This is a set of design trials against the DUF1684 domain-containing protein from Archaea.

Target sequence: MKTEFEQEVLSLRVDKDSFKNDMDSPIPRNERPNFKGLNYFPPDRGYRVTSKLERFDTPKPTMIATSTGTRKAYLRYGVITFGIKGRDLRLIVYKSAEDPYARSLFIPFSDETSGRETYAAGRYLDLEGQGGDDYELDFNPAYKSYCAYGEQYTCPIPSIENKLAVKILAGEKNYK

Starting binder, the first reference: DELYPVDDDDEDVQRAYDALVRRLRRAGRSFKFLDFVAFLRKMTRAEVEEYLAALRRGRLPAAVRRAVEEAERAAR

Folding the sequences together gives this model.
Amino acid sequence: MKTEFEQEVLSLRVDKDSFKNDMDSPIPRNERPNFKGLNYFPPDRGYRVTSKLERFDTPKPTMIATSTGTRKAYLRYGVITFGIKGRDLRLIVYKSAEDPYARSLFIPFSDETSGRETYAAGRYLDLEGQGGDDYELDFNPAYKSYCAYGEQYTCPIPSIENKLAVKILAGEKNYK
Amino acid sequence: DELYPVDDDDEDVQRAYDALVRRLRRAGRSFKFLDFVAFLRKMTRAEVEEYLAALRRGRLPAAVRRAVEEAERAAR
């Protein structure tokens, strides 16, 4: 019997699988009829944790390298700190540099699964910005960018400061 | 064919925009809020309601995708 947590995570994964039908889908058109879903680590509540987001006093502009050798502008918004399986960890959280109306926060990260079980150039987390410092950080929806599917895309690459020295056994694995 | 009176402080519009930002980020793309509002102001009420609902579900309607592509071409 699956718990409510497991059902929630699996339901979102089923919803994600229909992205093969999107006009901008990264799944090659000739592979879509045989697409049977993405590969994931099993749902794990140990990868959904309470965390603390400390905003920088003045979010500083930075240029993040991309997969095609270009750079994209972001704001270094803050640092999120959290514990996973007894390890104290931190990640830099980014925000759009170009649009003051964008509220979405972005965490590109890599870990010891990168280039093994998961996409070599790392994975992403999304957070919704809110007024407080307390966040639920959940790696179960961690995803790889469209760059994992093709070279035509230009995607931010996690910096060394967001390279976690642990395995994050949650979220999307390599597609093939 | 009644146009939707889109306001730039509409929370439903803002939530759909935030979802669009997350959706585009998967592909390394972006789209400005004021361009999104301008796009919606050209649509009928029924179209806006459809687009906002689809965006909240993480989908990218064809018309929105084309608006993003047009903005990308203009930026080159």

Every pose, contact and outcome below comes from a model's prediction, and none has been measured in the laboratory.

## Trial 1: D1, Y17, R23 and K32

Problem: The replacements are D1G + Y17H + R23H + K32L. In the binder's helix 1, Y17 hydrogen-bonds target D99 and packs on A102, while R23 forms salt bridges with D22 and D24 and a hydrogen bond with Y146. Loop residue K32 only grazes E98 and D99, and D1 touches nothing steadily. Does the set help?

Solution: Predicted affinity is higher, and all four replacements carry forward into the new reference. H17 keeps only the A102 contact and H23 only a hydrogen bond to D24, but binder R26 gains a salt bridge with D22. L32 now packs on E98 and D99, which may offset some of the lost polar contacts. The four were never tested apart.

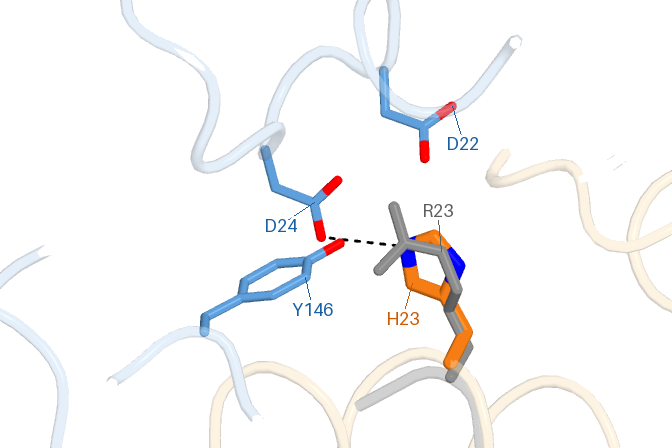
Close-up of R23H with target residues D22, D24 and Y146; the old side chain is gray, the new one orange and the target's residues blue. These views use one predicted model apiece and draw its polar contacts as dashes; the text counts only contacts that most of the models share.

## Trial 2: R22 and R65

Problem: R22A + R65N shortens two arginines. R22, in helix 1, packs on target D126; R65, in helix 4, packs on target M23. Can the binder spare them?

Solution: The variant underperforms the reference in silico by a wide margin, so the reference stays. The model no longer settles on a reliable pose, leaving no new contacts to read. Alanine's lack of charge beside acidic D126 is a likely factor, though R65N may share the blame.

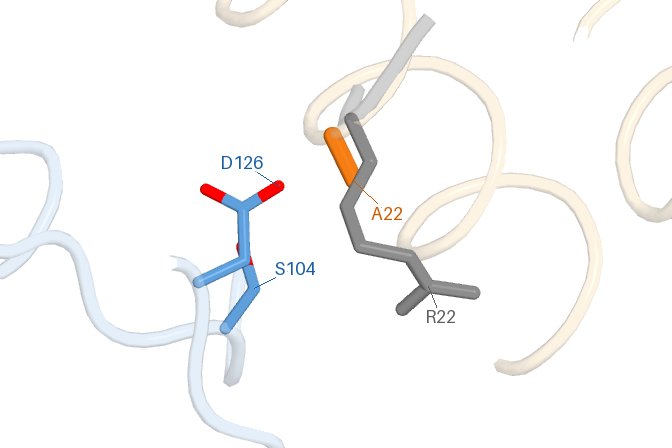
Close-up of R22A with target residues S104 and D126.

## Trial 3: R25 and S30

Problem: Now R25L + S30E. Helix 1 residue R25 hydrogen-bonds target S104, packs on F106 and forms a salt bridge with D126. S30, in the loop after the helix, lies at the edge of contact with E98. What happens when one charge goes and another arrives?

Solution: Predicted affinity is far lower, and the reference is unchanged. With no dependable pose, the new contacts are unknown. Leucine could still pack on F106 but cannot pair with D126, which probably hurts; S30E, a negative charge near E98, is not separated from it.

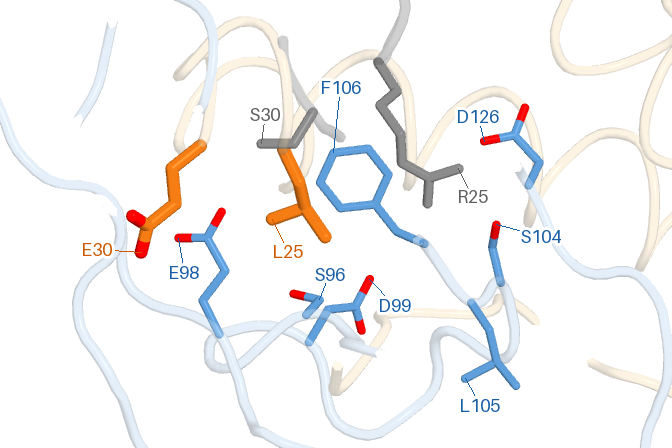
Close-up of R25L and S30E, the variant laid onto the earlier design's pose, with target residues including E98, S104, F106 and D126.

## Trial 4: V21, R22, A27 and L32

Problem: The replacements are V21A + R22E + A27G + L32Y. In helix 1, V21 packs on target S104, R22 on D126, and A27 on Y146 and Y153. L32 packs on E98 and D99 from the loop. Is this better than the reference?

Solution: No; in silico it falls far behind, and nothing is carried forward. The model offers no trustworthy placement. R22E sets a negative charge near acidic D126, a plausible source of repulsion, but four simultaneous replacements hide their separate effects.

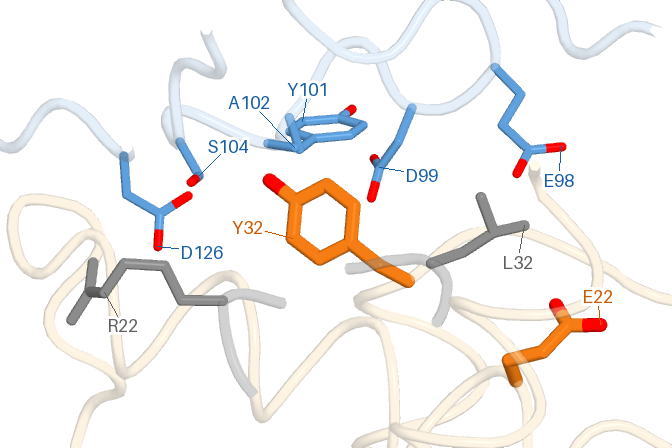
Close-up of L32Y and R22E, the variant laid onto the earlier design's pose, with target residues including E98, D99, S104 and D126.

## Trial 5: G28 and L32

Problem: G28Q + L32N changes two loop positions. The backbone of G28 hydrogen-bonds target K72, and L32 packs on E98 and D99. Do polar side chains serve better here?

Solution: The variant underperforms by a large margin, and the reference holds. Here the pose is readable: Q28 packs on C155 and P156 but its backbone bond to K72 is gone, while N32 trades packing for a hydrogen bond to D99. Contacts from H23 to D24, R26 to D22 and A27 to Y153 also vanish. Glutamine's bulk, where glycine had no side chain, may have shifted the binder.

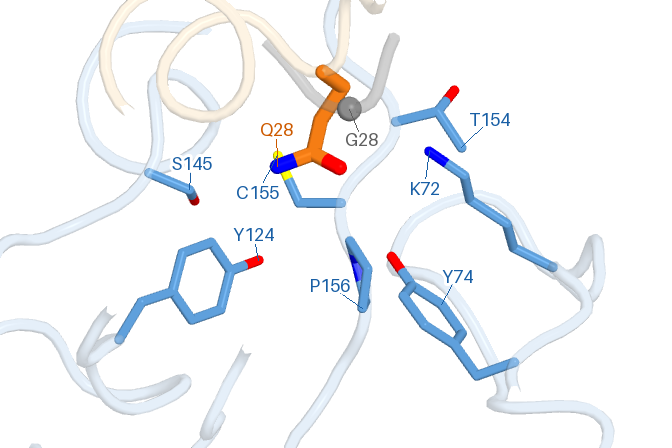
Close-up of G28Q with target residues including K72, C155 and P156.

## Trial 6: Q14, D18, R25 and A27

Problem: Helix 1 takes Q14S + D18H + R25V + A27Q. The side chain of Q14 hydrogen-bonds the backbone of target Y101 and packs on R103; D18 sits just within reach of R103 and S104. R25 engages S104, F106 and D126, and A27 packs on Y146 and Y153. How does the variant compare?

Solution: Predicted affinity drops steeply, so the reference remains. The model cannot place this variant with confidence. Valine, like leucine in trial 3, lacks the charge to pair with D126, a likely contributor among four.

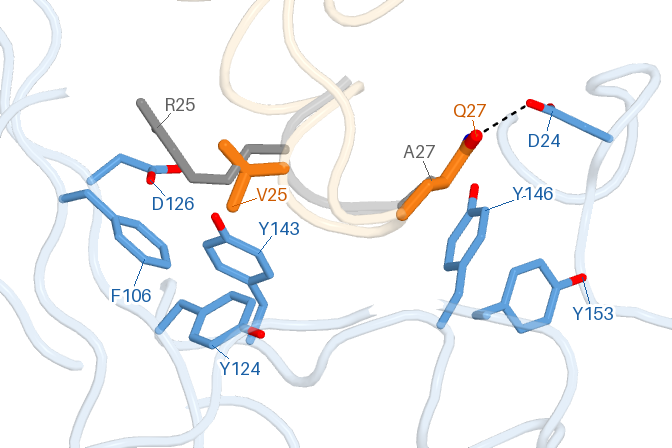
Close-up of R25V and A27Q with target residues including F106, D126, Y146 and Y153.

## Trial 7: Q14 and H23

Problem: Q14A + H23F removes two polar side chains from helix 1. Q14 hydrogen-bonds the backbone of target Y101 and packs on R103; H23 hydrogen-bonds D24. Are those polar groups needed?

Solution: The reference outperforms this variant by far and is kept. No reliable pose emerges. Neither alanine nor phenylalanine has a side chain that can hydrogen-bond, which may explain the drop, but the pair does not show which loss matters more.

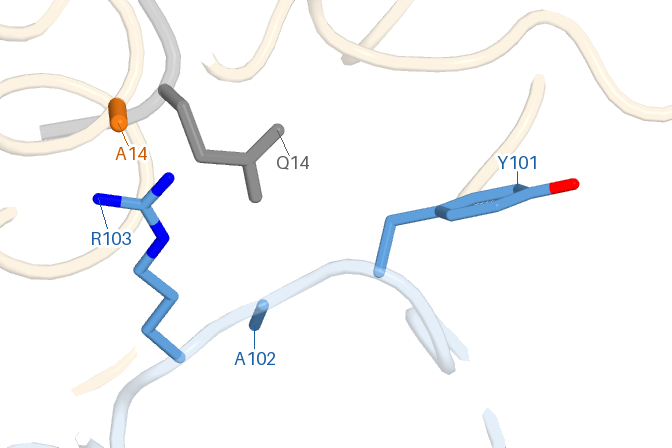
Close-up of Q14A with target residues Y101, A102 and R103.

## Trial 8: E11, A27, L32 and R65

Problem: The set is E11Y + A27G + L32I + R65E. Helix 1 residue E11 forms a salt bridge with target R103, and A27 packs on Y146 and Y153. L32 packs on E98 and D99, and R65, in helix 4, on M23. Does the set gain or lose?

Solution: It loses heavily in predicted affinity, and the reference stands. The new contacts cannot be read, as the model is unsure of the pose. Tyrosine has no negative charge for R103, one probable cost among several.

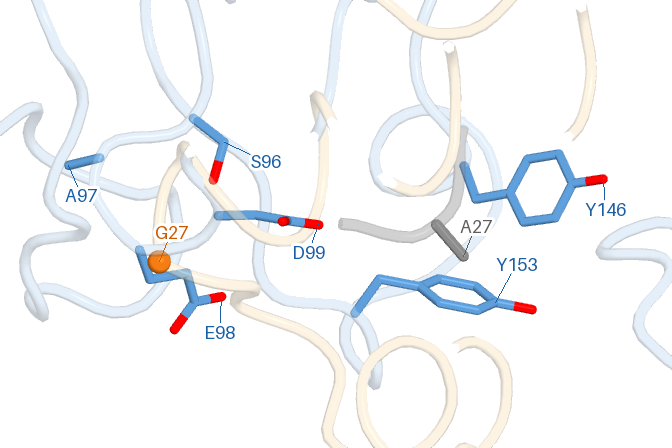
Close-up of A27G, the variant laid onto the earlier design's pose, with target residues including E98, D99, Y146 and Y153.

## Trial 9: D18 and L32

Problem: D18H + L32I pairs a helix 1 replacement with a loop one. D18 just reaches target R103 and S104; L32 packs on E98 and D99. Are such modest contacts open to change?

Solution: Apparently not together: the variant underperforms far below the reference, which is retained. Its pose is too uncertain to interpret. Losing D18's negative charge near R103 may matter, but the size of the fall is not explained by the contacts.

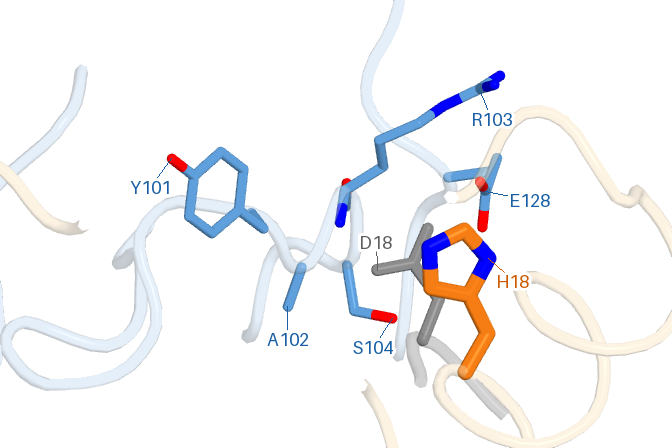
Close-up of D18H with target residues including R103, S104 and E128.

## Trial 10: E11, D18, R25 and R26

Problem: Consider E11M + D18E + R25F + R26K, all in helix 1. E11 forms a salt bridge with target R103, which D18 also approaches. R25 engages S104, F106 and D126. R26 forms a salt bridge with D22, packs on Y143 and Y146, and shares a backbone-to-backbone hydrogen bond with Y146, despite lying near like-charged K16. Is the swap tolerated?

Solution: Predicted affinity is far lower, and the reference does not change. Again no pose can be trusted. D18E and R26K preserve charge, so the charges lost at E11 and R25 are likelier suspects, though this is unproven.

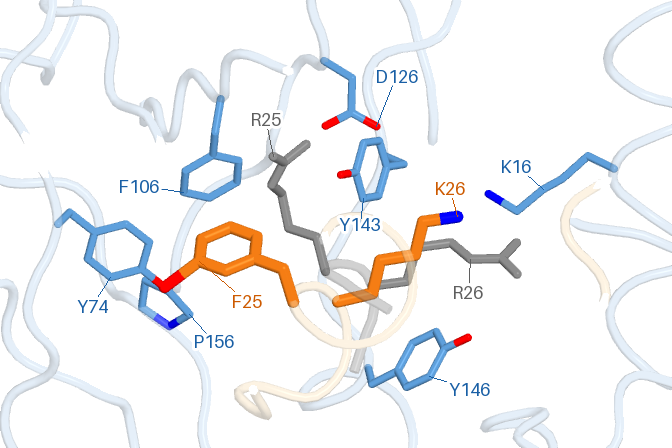
Close-up of R25F and R26K with target residues including K16, F106, D126, Y143 and Y146.

## Trial 11: R22 and F33

Problem: R22A returns, now with F33K. R22 packs on target D126. F33, in helix 2, packs on Y101, and its backbone hydrogen-bonds D99. Can lysine stand in for phenylalanine?

Solution: This pair ranks far below the reference in silico, so neither replacement is kept. The model finds no firm pose. Lysine lacks the aromatic ring that F33 sets against Y101, a possible cause alongside the loss of R22's charge.

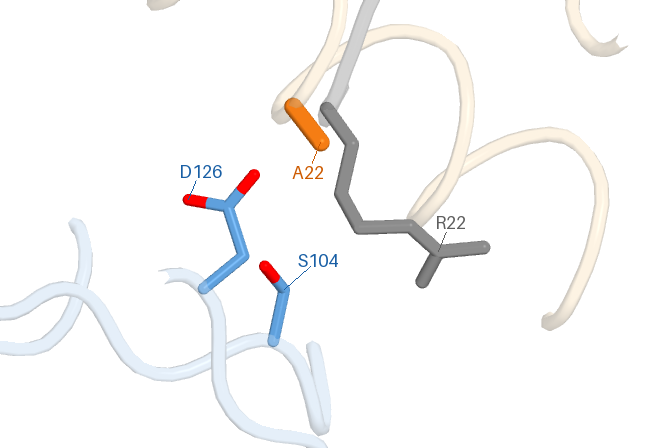
Close-up of R22A with target residues S104 and D126.

## Trial 12: Q14, R26, A27 and L34

Problem: The replacements are Q14Y + R26M + A27W + L34N. Q14 contacts target Y101 and R103; R26 contacts D22, Y143 and Y146; A27 packs on Y146 and Y153; and L34, in helix 2, packs on Y101. Do larger side chains in helix 1 help?

Solution: Predicted affinity is lower, though not drastically, and the reference stays. Y14 keeps R103 but not the bond to Y101, and N34 still packs on Y101. M26 packs on Y124, S145 and Y146, its backbone bond moving to T154. W27 meets Q152 and Y153. R22 gains a salt bridge with D126 and H23 contacts Y146, but H23 loses D24, R25 loses S104 and R65 loses M23. Tryptophan's bulk may have pushed the helix into this new arrangement.

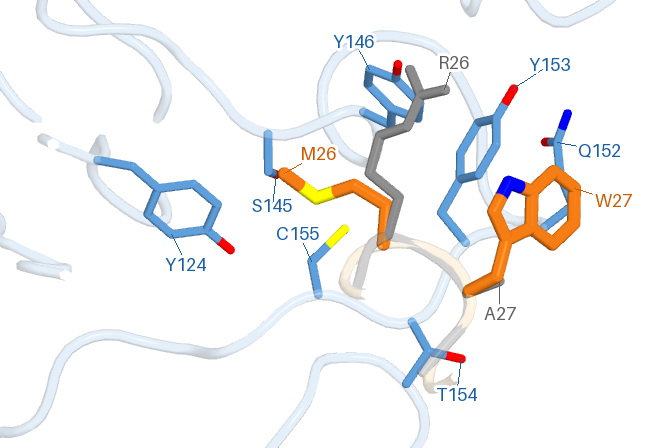
Close-up of R26M and A27W, the old binder laid onto the new pose, with target residues including Y124, Y146, Q152, Y153 and T154.

## Trial 13: V21, A27, S30 and F31

Problem: Next comes V21D + A27N + S30T + F31I. V21 packs on target S104 and A27 on Y146 and Y153, while loop residues S30 and F31 merely brush E98 and D99. Is there room for improvement?

Solution: The variant underperforms the reference, which is kept. D21 hydrogen-bonds S104, N27 retains both tyrosines, I31 still brushes D99 and T30 touches nothing steadily. R26 loses its salt bridge with D22, which may contribute, but the contacts do not fully account for the result.

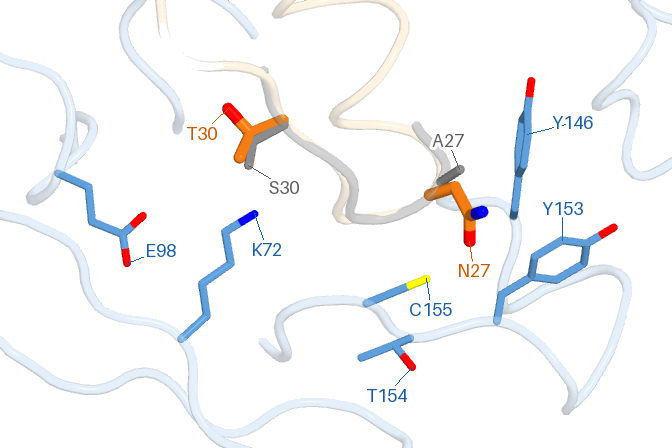
Close-up of A27N and S30T with target residues including K72, E98, Y146 and Y153.

## Trial 14: R15 and R65

Problem: R15E + R65F replaces two arginines. R15, in helix 1, has no steady target contact; R65, in helix 4, packs on M23. What do a negative charge and an aromatic ring do in their places?

Solution: The variant outperforms the reference in silico, and both replacements carry forward. F65 packs on M23 and D24, and E15 lightly touches R103. Nearby, A62 now packs on M23, D18 on R103, and R22 forms a salt bridge with E128. Phenylalanine's nonpolar ring probably suits M23, though R15E is not ruled out as a contributor.

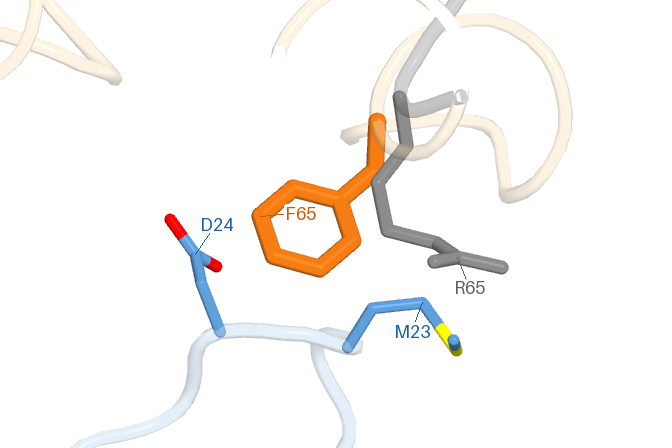
Close-up of R65F with target residues M23 and D24.

## Trial 15: G28 and R29

Problem: G28L + R29N alters the loop after helix 1. The backbone of G28 hydrogen-bonds target K72, and R29 only skims K72. Will the loop accept leucine?

Solution: Predicted affinity falls far below the reference, which remains in place. The pose is not reliable. As with glutamine in trial 5, a side chain where glycine has none may be hard to fit, though R29N came along too.

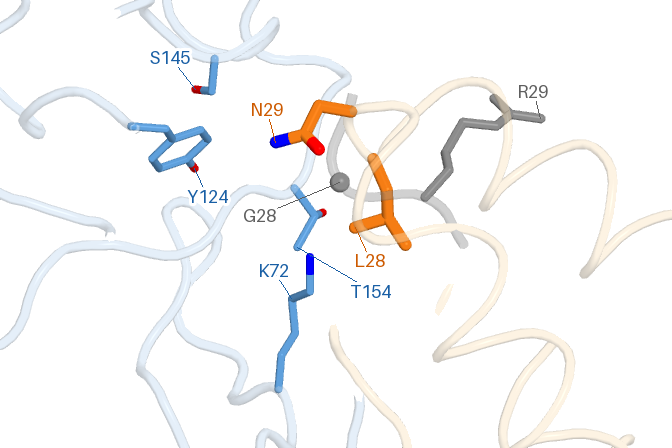
Close-up of G28L and R29N with target residues K72, Y124, S145 and T154.

## What this target wants from a binder

The best design is the one from trial 14, with predicted affinity far higher than the starting binder's.

Final binder: GELYPVDDDDEDVQEAHDALVRHLRRAGRSFLFLDFVAFLRKMTRAEVEEYLAALRRGRLPAAVFRAVEEAERAAR

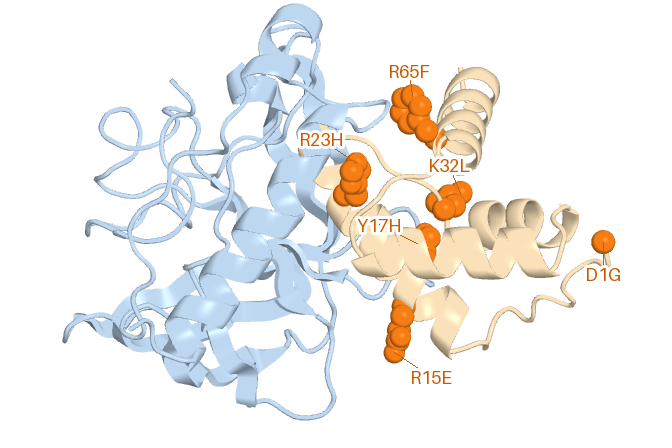
The whole final complex, target pale blue and binder pale orange, with the side chains that differ from the start as orange spheres.

The predictions favor a charged helix 1. Arginines at 22 and 25 face the target's D126 and E128, and every replacement tried there sits in a variant that ranks far worse. Negative residues at 11 and 18 suit target R103, and Q14 is best left alone. At 27, small alanine is favored over glycine, glutamine, asparagine and tryptophan. Glycine at 28 is favored over glutamine and leucine, with its backbone meeting K72.

Nonpolar side chains are favored at 32, where leucine packs beside E98 and D99, at 33 against Y101, and at 65, where phenylalanine meets M23 while asparagine and glutamate appear only in far weaker variants. What to avoid, then, is uncharged or acidic residues facing D126, and bulk at 28. Since every trial combined replacements, these remain patterns rather than proven single effects.